Engineer: The target is a DUF1858 domain-containing protein, possibly just one domain of it, and the binder is a nanobody. The site spans helical surface and neighbouring loops.

Target sequence: MSKVIDLSKSVHDICKEYPEMVGILKEMGFENITAPGMLNTAGRIMTIPKGAAMKGIELQKLKDILAGKGFSIKE

Starting nanobody: QLQLVESGGGLVQAGGSMRLSCAASRNILLSTVGWHRQAPGKQRELVAKIDGFGNYYADSVKGRFTISRDNTKNTVYLQMNSLKVEDTAVYYCAARPEGSSRIYWGQGTQVTVSS

Predicted structure:
Amino acid sequence: MSKVIDLSKSVHDICKEYPEMVGILKEMGFENITAPGMLNTAGRIMTIPKGAAMKGIELQKLKDILAGKGFSIKE
Amino acid sequence: QLQLVESGGGLVQAGGSMRLSCAASRNILLSTVGWHRQAPGKQRELVAKIDGFGNYYADSVKGRFTISRDNTKNTVYLQMNSLKVEDTAVYYCAARPEGSSRIYWGQGTQVTVSS
């Protein structure tokens, strides 16, 4: 069964559903995702598209990386 | 109102390490938070910032300085390693709350690196 990332969900909710996403997002430029309290606070209002835009990362590049790691993308 | 108080500055020998802290008076769910410095006779320059979840560093400190934050303590840190005399400056914490156009500044903390 393939794993599905819904891009409309918060980073917090995505990482709750798929804990491995913490490490993946950190590698992709979400460096502070592991900082104390960040996931439970800022992570509840952050989404992957919003974070990509703030970091200057092309969203399609992120989608391609996630697909290569076995995730399907729901938008 | 947001108040920022820097601490941790002082005198350190070149090659040494120092950690600066910036305590915020309230929750800092922030678009940006960071550190600037101003050396004598120079303009204030950005040193490091956290923008969303990402870190950003001036080229002059990349690899030597690490910015981090702890939202459970409303605190931002700057870990400074391999310090050089050129790092001598007053270091200022700056923050812009989410949804605000206003930037808040701390009073600054002196860092002096001796040879």

How do the two meet?

Analyst: The structures are computed, and every effect on binding is judged from those models rather than measured. Numbering is sequential along each chain, with no antibody scheme.

In the binder's CDR2 loop, Phe53 lies among target residues including Phe30, Met38 and Met46, while Ile50 and Asn55 meet target Asn32. Leu29 in CDR1 rests on a target helix, framework residues 69 to 72 contact the region around target Pro36, and Glu98 in CDR3 pairs with target Lys50. Each design is compared with its parent, the best design so far.

Engineer: What happens with valine in place of Ser31 in CDR1?

Analyst: It is predicted to destabilize the complex. Ser31 has no consistent target contact, yet with valine no reliable binding pose emerges. The contacts do not explain this, and serine stays.

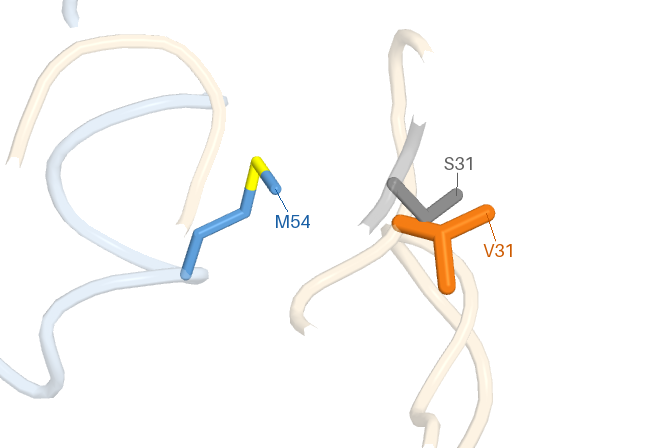
Valine in place of binder Ser31, with the old side chain gray, the new one orange and target Met54 blue. Only one of the repeated predictions is pictured each time, with dashes for its possible hydrogen bonds; some don't hold up in repeat predictions, and the text doesn't count them.

Engineer: And serine in place of Gly54 in CDR2?

Analyst: This mutation is predicted to stabilize the complex, and it is carried forward. Glycine only grazes the target, whereas serine hydrogen-bonds to the backbone of target Gly29 and rests against target Lys55. A small polar side chain seems to suit this loop edge, although binder Asn71 loses its contact with target Met38.

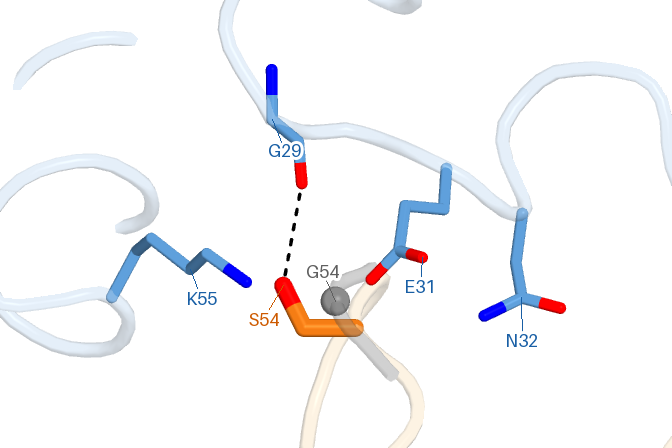
Serine in place of binder Gly54, with target Gly29, Glu31, Asn32 and Lys55.

Engineer: What about tyrosine in place of Glu98 in CDR3?

Analyst: The prediction is a strongly destabilized complex. Glutamate forms a salt bridge with target Lys50, which neutral tyrosine cannot reproduce. That loss may be why the design cannot be placed with confidence.

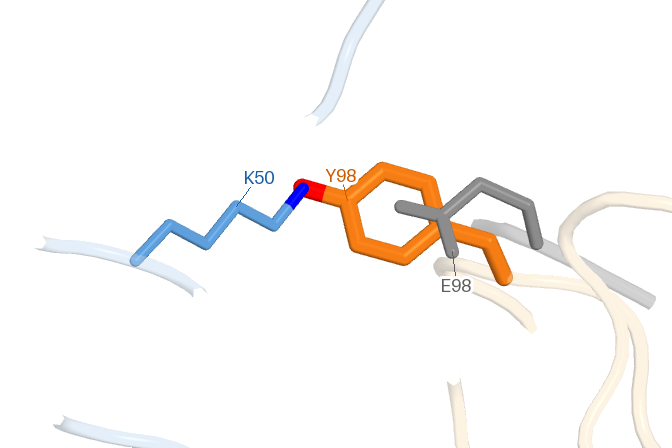
Tyrosine in place of binder Glu98, overlaid on the parent's pose, with target Lys50.

Engineer: How does glycine in place of Leu29 in CDR1 fare?

Analyst: It is predicted to stabilize the complex and joins Ser54 in the parent. Leucine lies against target Thr41, Ala42 and Ile45, while glycine only brushes target Met38, Thr41 and Ala42. Reduced contact does not explain a gain, though glycine's flexibility might let the loop settle more comfortably.

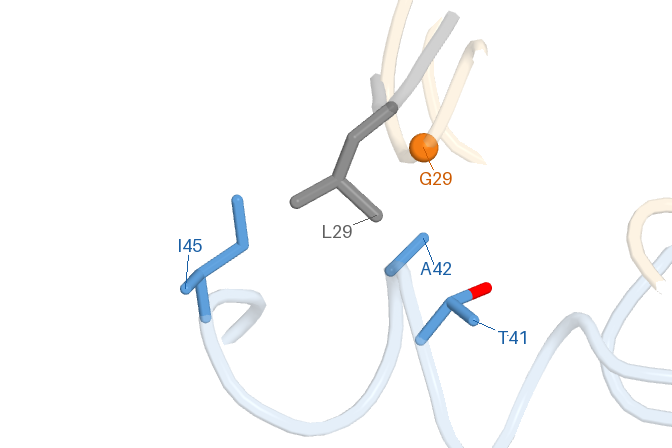
Glycine in place of binder Leu29, with target Thr41, Ala42 and Ile45.

Engineer: What does threonine in place of Asn55 in CDR2 do?

Analyst: It is expected to destabilize the complex greatly. Asn55 hydrogen-bonds to target Asn32 and meets target Glu31 through packing and a backbone hydrogen bond. With threonine the pose is uncertain, perhaps because its shorter, branched side chain cannot stand in for the amide.

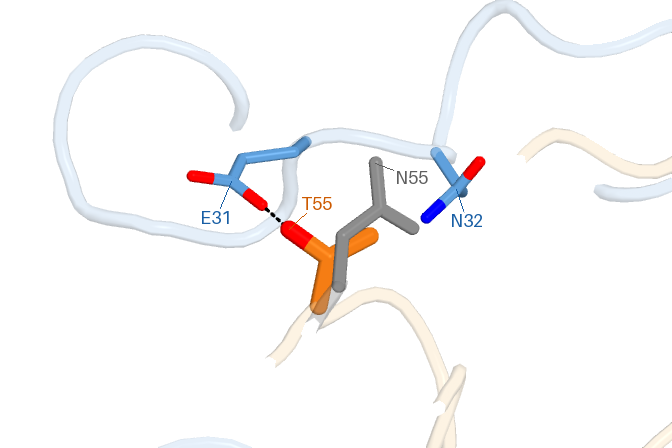
Threonine in place of binder Asn55, with target Glu31 and Asn32.

Engineer: And valine in place of Phe53 in that loop?

Analyst: A large destabilization is predicted. Phe53 contacts target Phe30, Asn32, Ile33, Met38, Ala42, Gly43 and Met46, and its backbone bonds to target Glu31 and Asn32. Valine yields no dependable pose and is probably too small to cover this mostly hydrophobic patch.

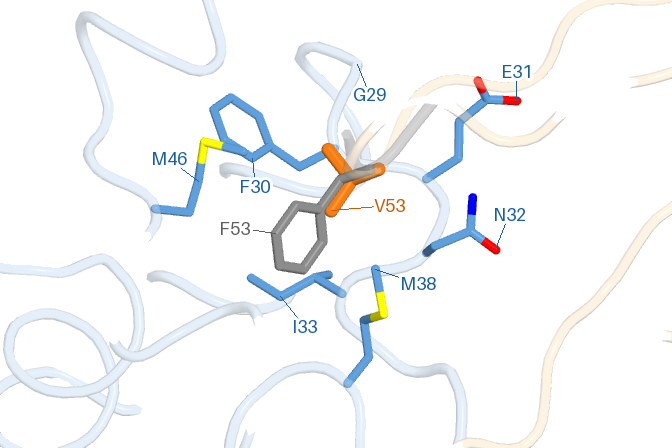
Valine in place of binder Phe53, overlaid on the parent's pose, with target residues including Phe30, Met38 and Met46.

Engineer: What about alanine in place of Thr32 in CDR1?

Analyst: Predicted stability is essentially unchanged. Neither residue keeps a contact with the target, which fits the lack of effect. The parent retains threonine.

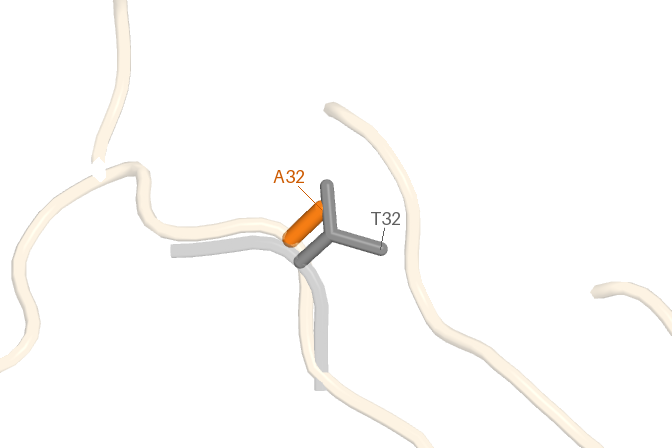
Alanine in place of binder Thr32, with no target residue near enough to draw.

Engineer: Suppose the binder has lysine in place of Phe53.

Analyst: That is predicted to destabilize the complex severely, leaving no trustworthy pose. The ring lies among nonpolar target side chains, where burying lysine's charge would probably be costly.

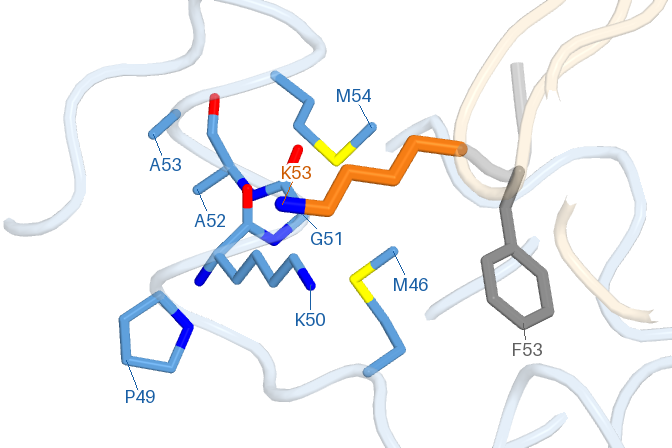
Lysine in place of binder Phe53, overlaid on the parent's pose, with target residues including Met46, Lys50 and Met54.

Engineer: And glycine in place of Phe53?

Analyst: Here too the modelled complex is greatly destabilized, and the binder's placement is unresolved. Glycine could in principle make the same backbone hydrogen bonds, so the result suggests that they are insufficient without the ring's packing.

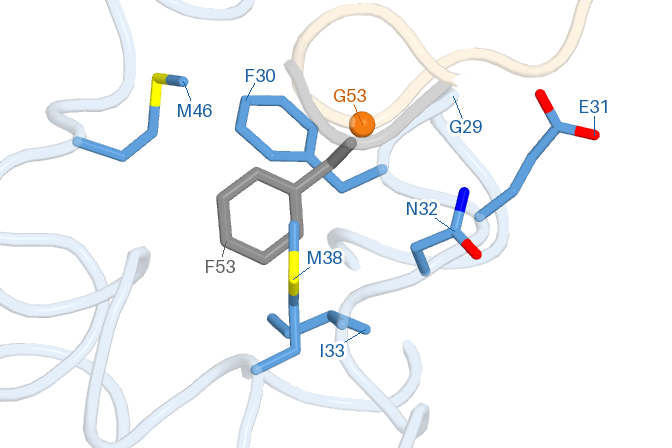
Glycine in place of binder Phe53, overlaid on the parent's pose, with target residues including Phe30, Ile33 and Met38.

Engineer: How about arginine in place of Asn55?

Analyst: It is predicted to destabilize the complex sharply. No convincing arrangement replaces asparagine's contacts with target Glu31 and Asn32, even though arginine could pair with a glutamate. Taken with threonine, this suggests that the amide's size and hydrogen-bonding geometry matter.

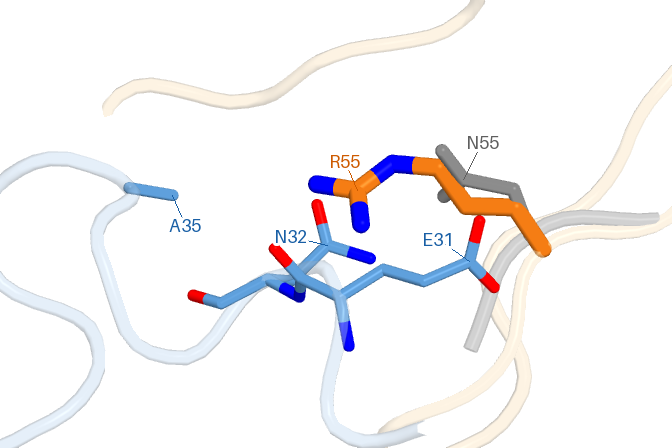
Arginine in place of binder Asn55, overlaid on the parent's pose, with target Glu31, Asn32 and Ala35.

Engineer: What happens with isoleucine in place of Gly52 in CDR2?

Analyst: The mutation is predicted to stabilize the complex, so the parent now carries Gly29, Ile52 and Ser54. Gly52 only skims the target. Isoleucine packs against target Phe30, Met38 and Met46, and its backbone bonds to that of target Asn32.

Its neighbours change partners too. Binder Phe53 gives up target Asn32 and gains target Gly51 and Met54, while binder Asp51 gains a backbone hydrogen bond to target Asn32. Isoleucine appears to take over part of the ring's former seat, letting the pair cover more hydrophobic surface.

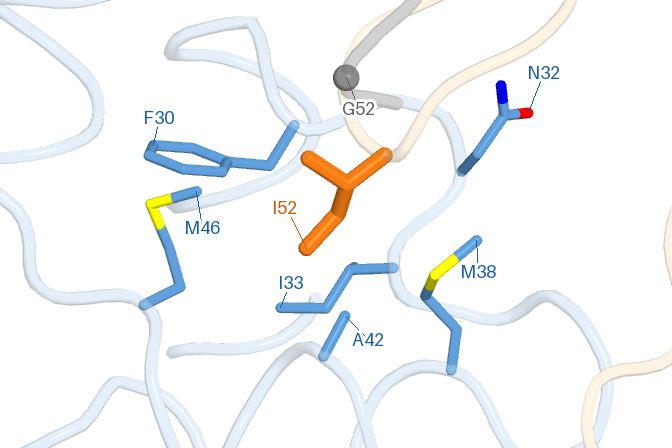
Isoleucine in place of binder Gly52, with the old binder overlaid on the new pose and target residues including Phe30, Asn32, Met38 and Met46.

Engineer: And tyrosine in place of Ser54?

Analyst: The predictions show strong destabilization. In this parent, Ser54 makes a backbone hydrogen bond to target Asn32, and with tyrosine there is no clear binding pose. Since glycine is accommodated earlier and serine is preferred to it, the position may have room only for small residues.

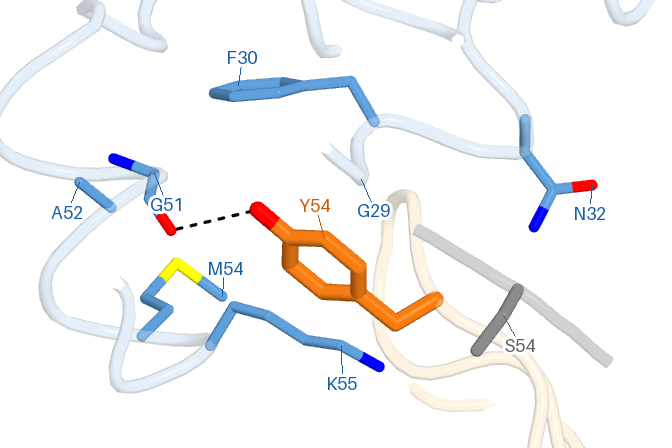
Tyrosine in place of binder Ser54, with target residues including Gly29, Asn32 and Lys55.

Engineer: What does phenylalanine in place of Leu30 in CDR1 do?

Analyst: It is predicted to destabilize the complex greatly. Leu30 sits against target Ala42, Ile45 and Met46. Phenylalanine keeps those contacts and adds target Lys50 and Met54, while binder Ile52 gains target Ile33. The contacts do not account for the loss, though the larger ring may strain the fit.

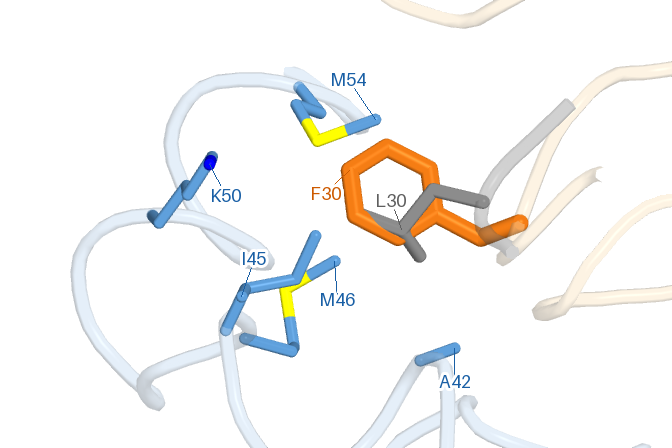
Phenylalanine in place of binder Leu30, with target Ala42, Ile45, Met46, Lys50 and Met54.

Engineer: With Ile52 in the parent, what about valine in place of Phe53?

Analyst: A large destabilization is again predicted, with no reliable pose. The ring now lies against target Phe30, Gly51, Met54 and Lys55, and the residue's backbone bonds to that of target Glu31. Valine probably cannot span this surface either, even with a hydrophobic neighbour.

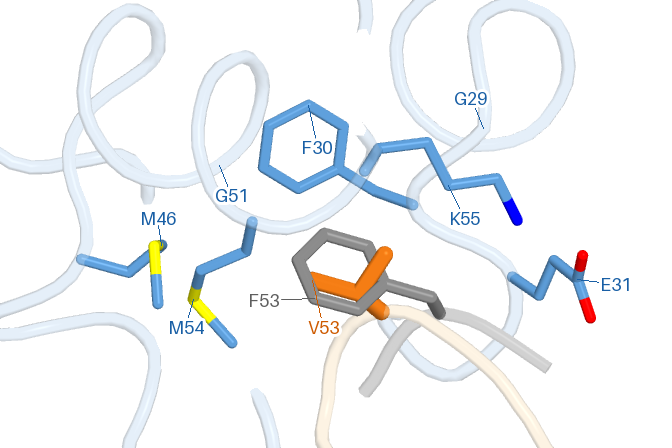
Valine in place of binder Phe53, with target residues including Phe30, Gly51, Met54 and Lys55.

Engineer: How does leucine in place of Ile50 in CDR2 fare?

Analyst: The complex is destabilized in the prediction. Isoleucine rests on target Asn32, whereas leucine makes only glancing contact with target Asn32 and Met38. The two are the same size, so the position of the branch probably matters.

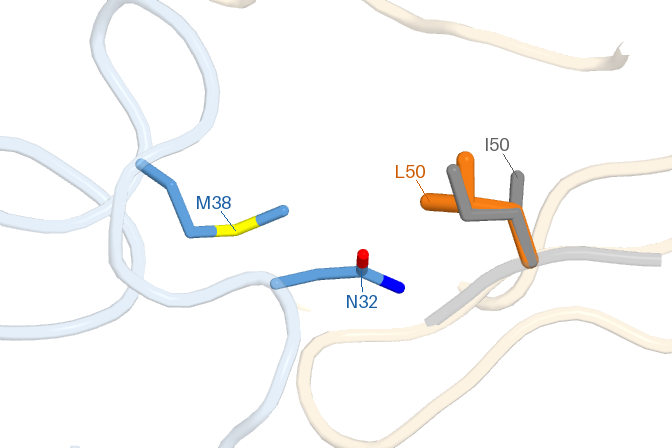
Leucine in place of binder Ile50, with target Asn32 and Met38.

Engineer: And alanine in place of Asp51 beside it?

Analyst: That is expected to destabilize the complex severely, and the pose becomes uncertain. Asp51 bonds to target Asn32 through its backbone, which alanine also has, so the contact alone is no explanation. The aspartate side chain may help shape CDR2.

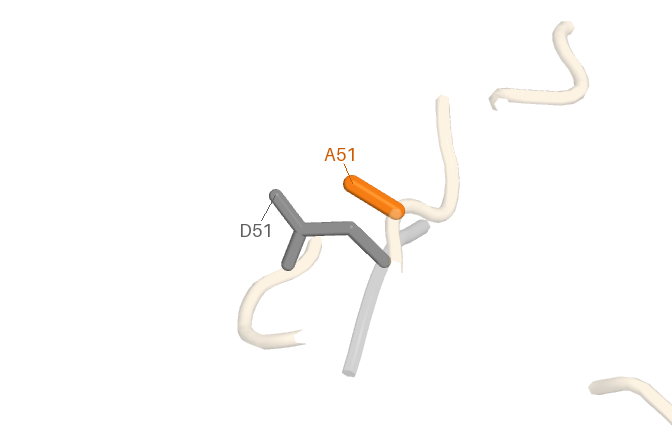
Alanine in place of binder Asp51, with no target residue near enough to draw.

Engineer: What about tyrosine in place of Phe53?

Analyst: It is predicted to destabilize the complex strongly. Phenylalanine fits against target Phe30, Gly51, Met54 and Lys55, but tyrosine gives no credible placement. Its added hydroxyl may lack room or a hydrogen-bond partner, so being aromatic does not seem to be enough.

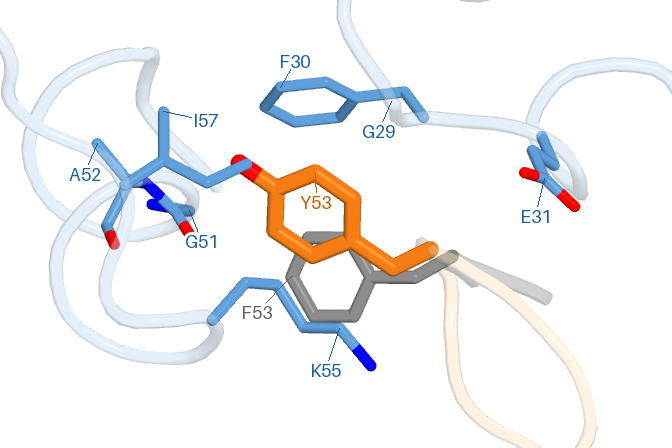
Tyrosine in place of binder Phe53, with target residues including Phe30, Gly51, Lys55 and Ile57.

Engineer: Which design is best overall?

Analyst: The one with glycine in place of Leu29, isoleucine in place of Gly52 and serine in place of Gly54. Together these mutations are predicted to stabilize the complex greatly relative to the start, with moderate confidence in the modelled interface.

Its sequence: QLQLVESGGGLVQAGGSMRLSCAASRNIGLSTVGWHRQAPGKQRELVAKIDIFSNYYADSVKGRFTISRDNTKNTVYLQMNSLKVEDTAVYYCAARPEGSSRIYWGQGTQVTVSS

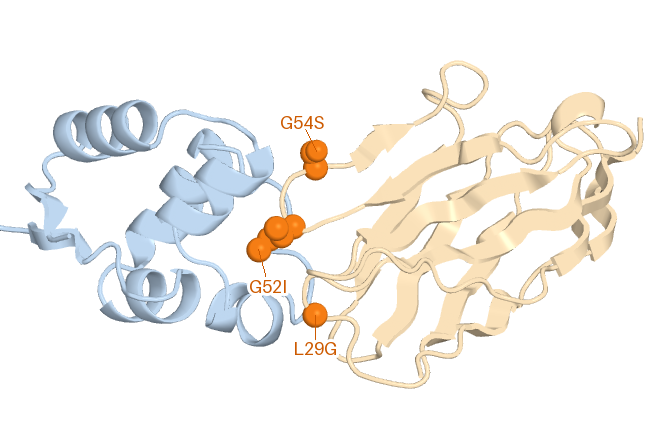
The whole final complex, with the target pale blue, the binder pale orange and the side chains that differ from the start as orange spheres.

Engineer: So what does this target want from a binder?

Analyst: The predictions favor an interface centred on CDR2. Binder position 52 suits a branched hydrophobic residue, isoleucine, against target Phe30, Met38 and Met46, and position 53 suits phenylalanine against target Phe30, Gly51, Met54 and Lys55. The loop's backbone hydrogen-bonds to target Glu31 and Asn32. Around that pair, the preferred binder residues are isoleucine at 50, aspartate at 51, a small polar serine at 54 and asparagine's amide at 55.

Elsewhere on the binder, the models favor glycine over leucine at 29, leucine at 30 against the target's nonpolar surface, and an acidic Glu98 opposite target Lys50. Framework Arg69, Asp70 and Asn71 contact the stretch from target Pro36 to Thr41, though no mutation tests them.

The predictions argue against small, charged or hydroxyl-bearing replacements for binder Phe53, aromatic rings at 30, 54 or 98, and threonine or arginine at 55. They also disfavor valine at 31, leucine at 50 and alanine at 51, however modest those mutations look.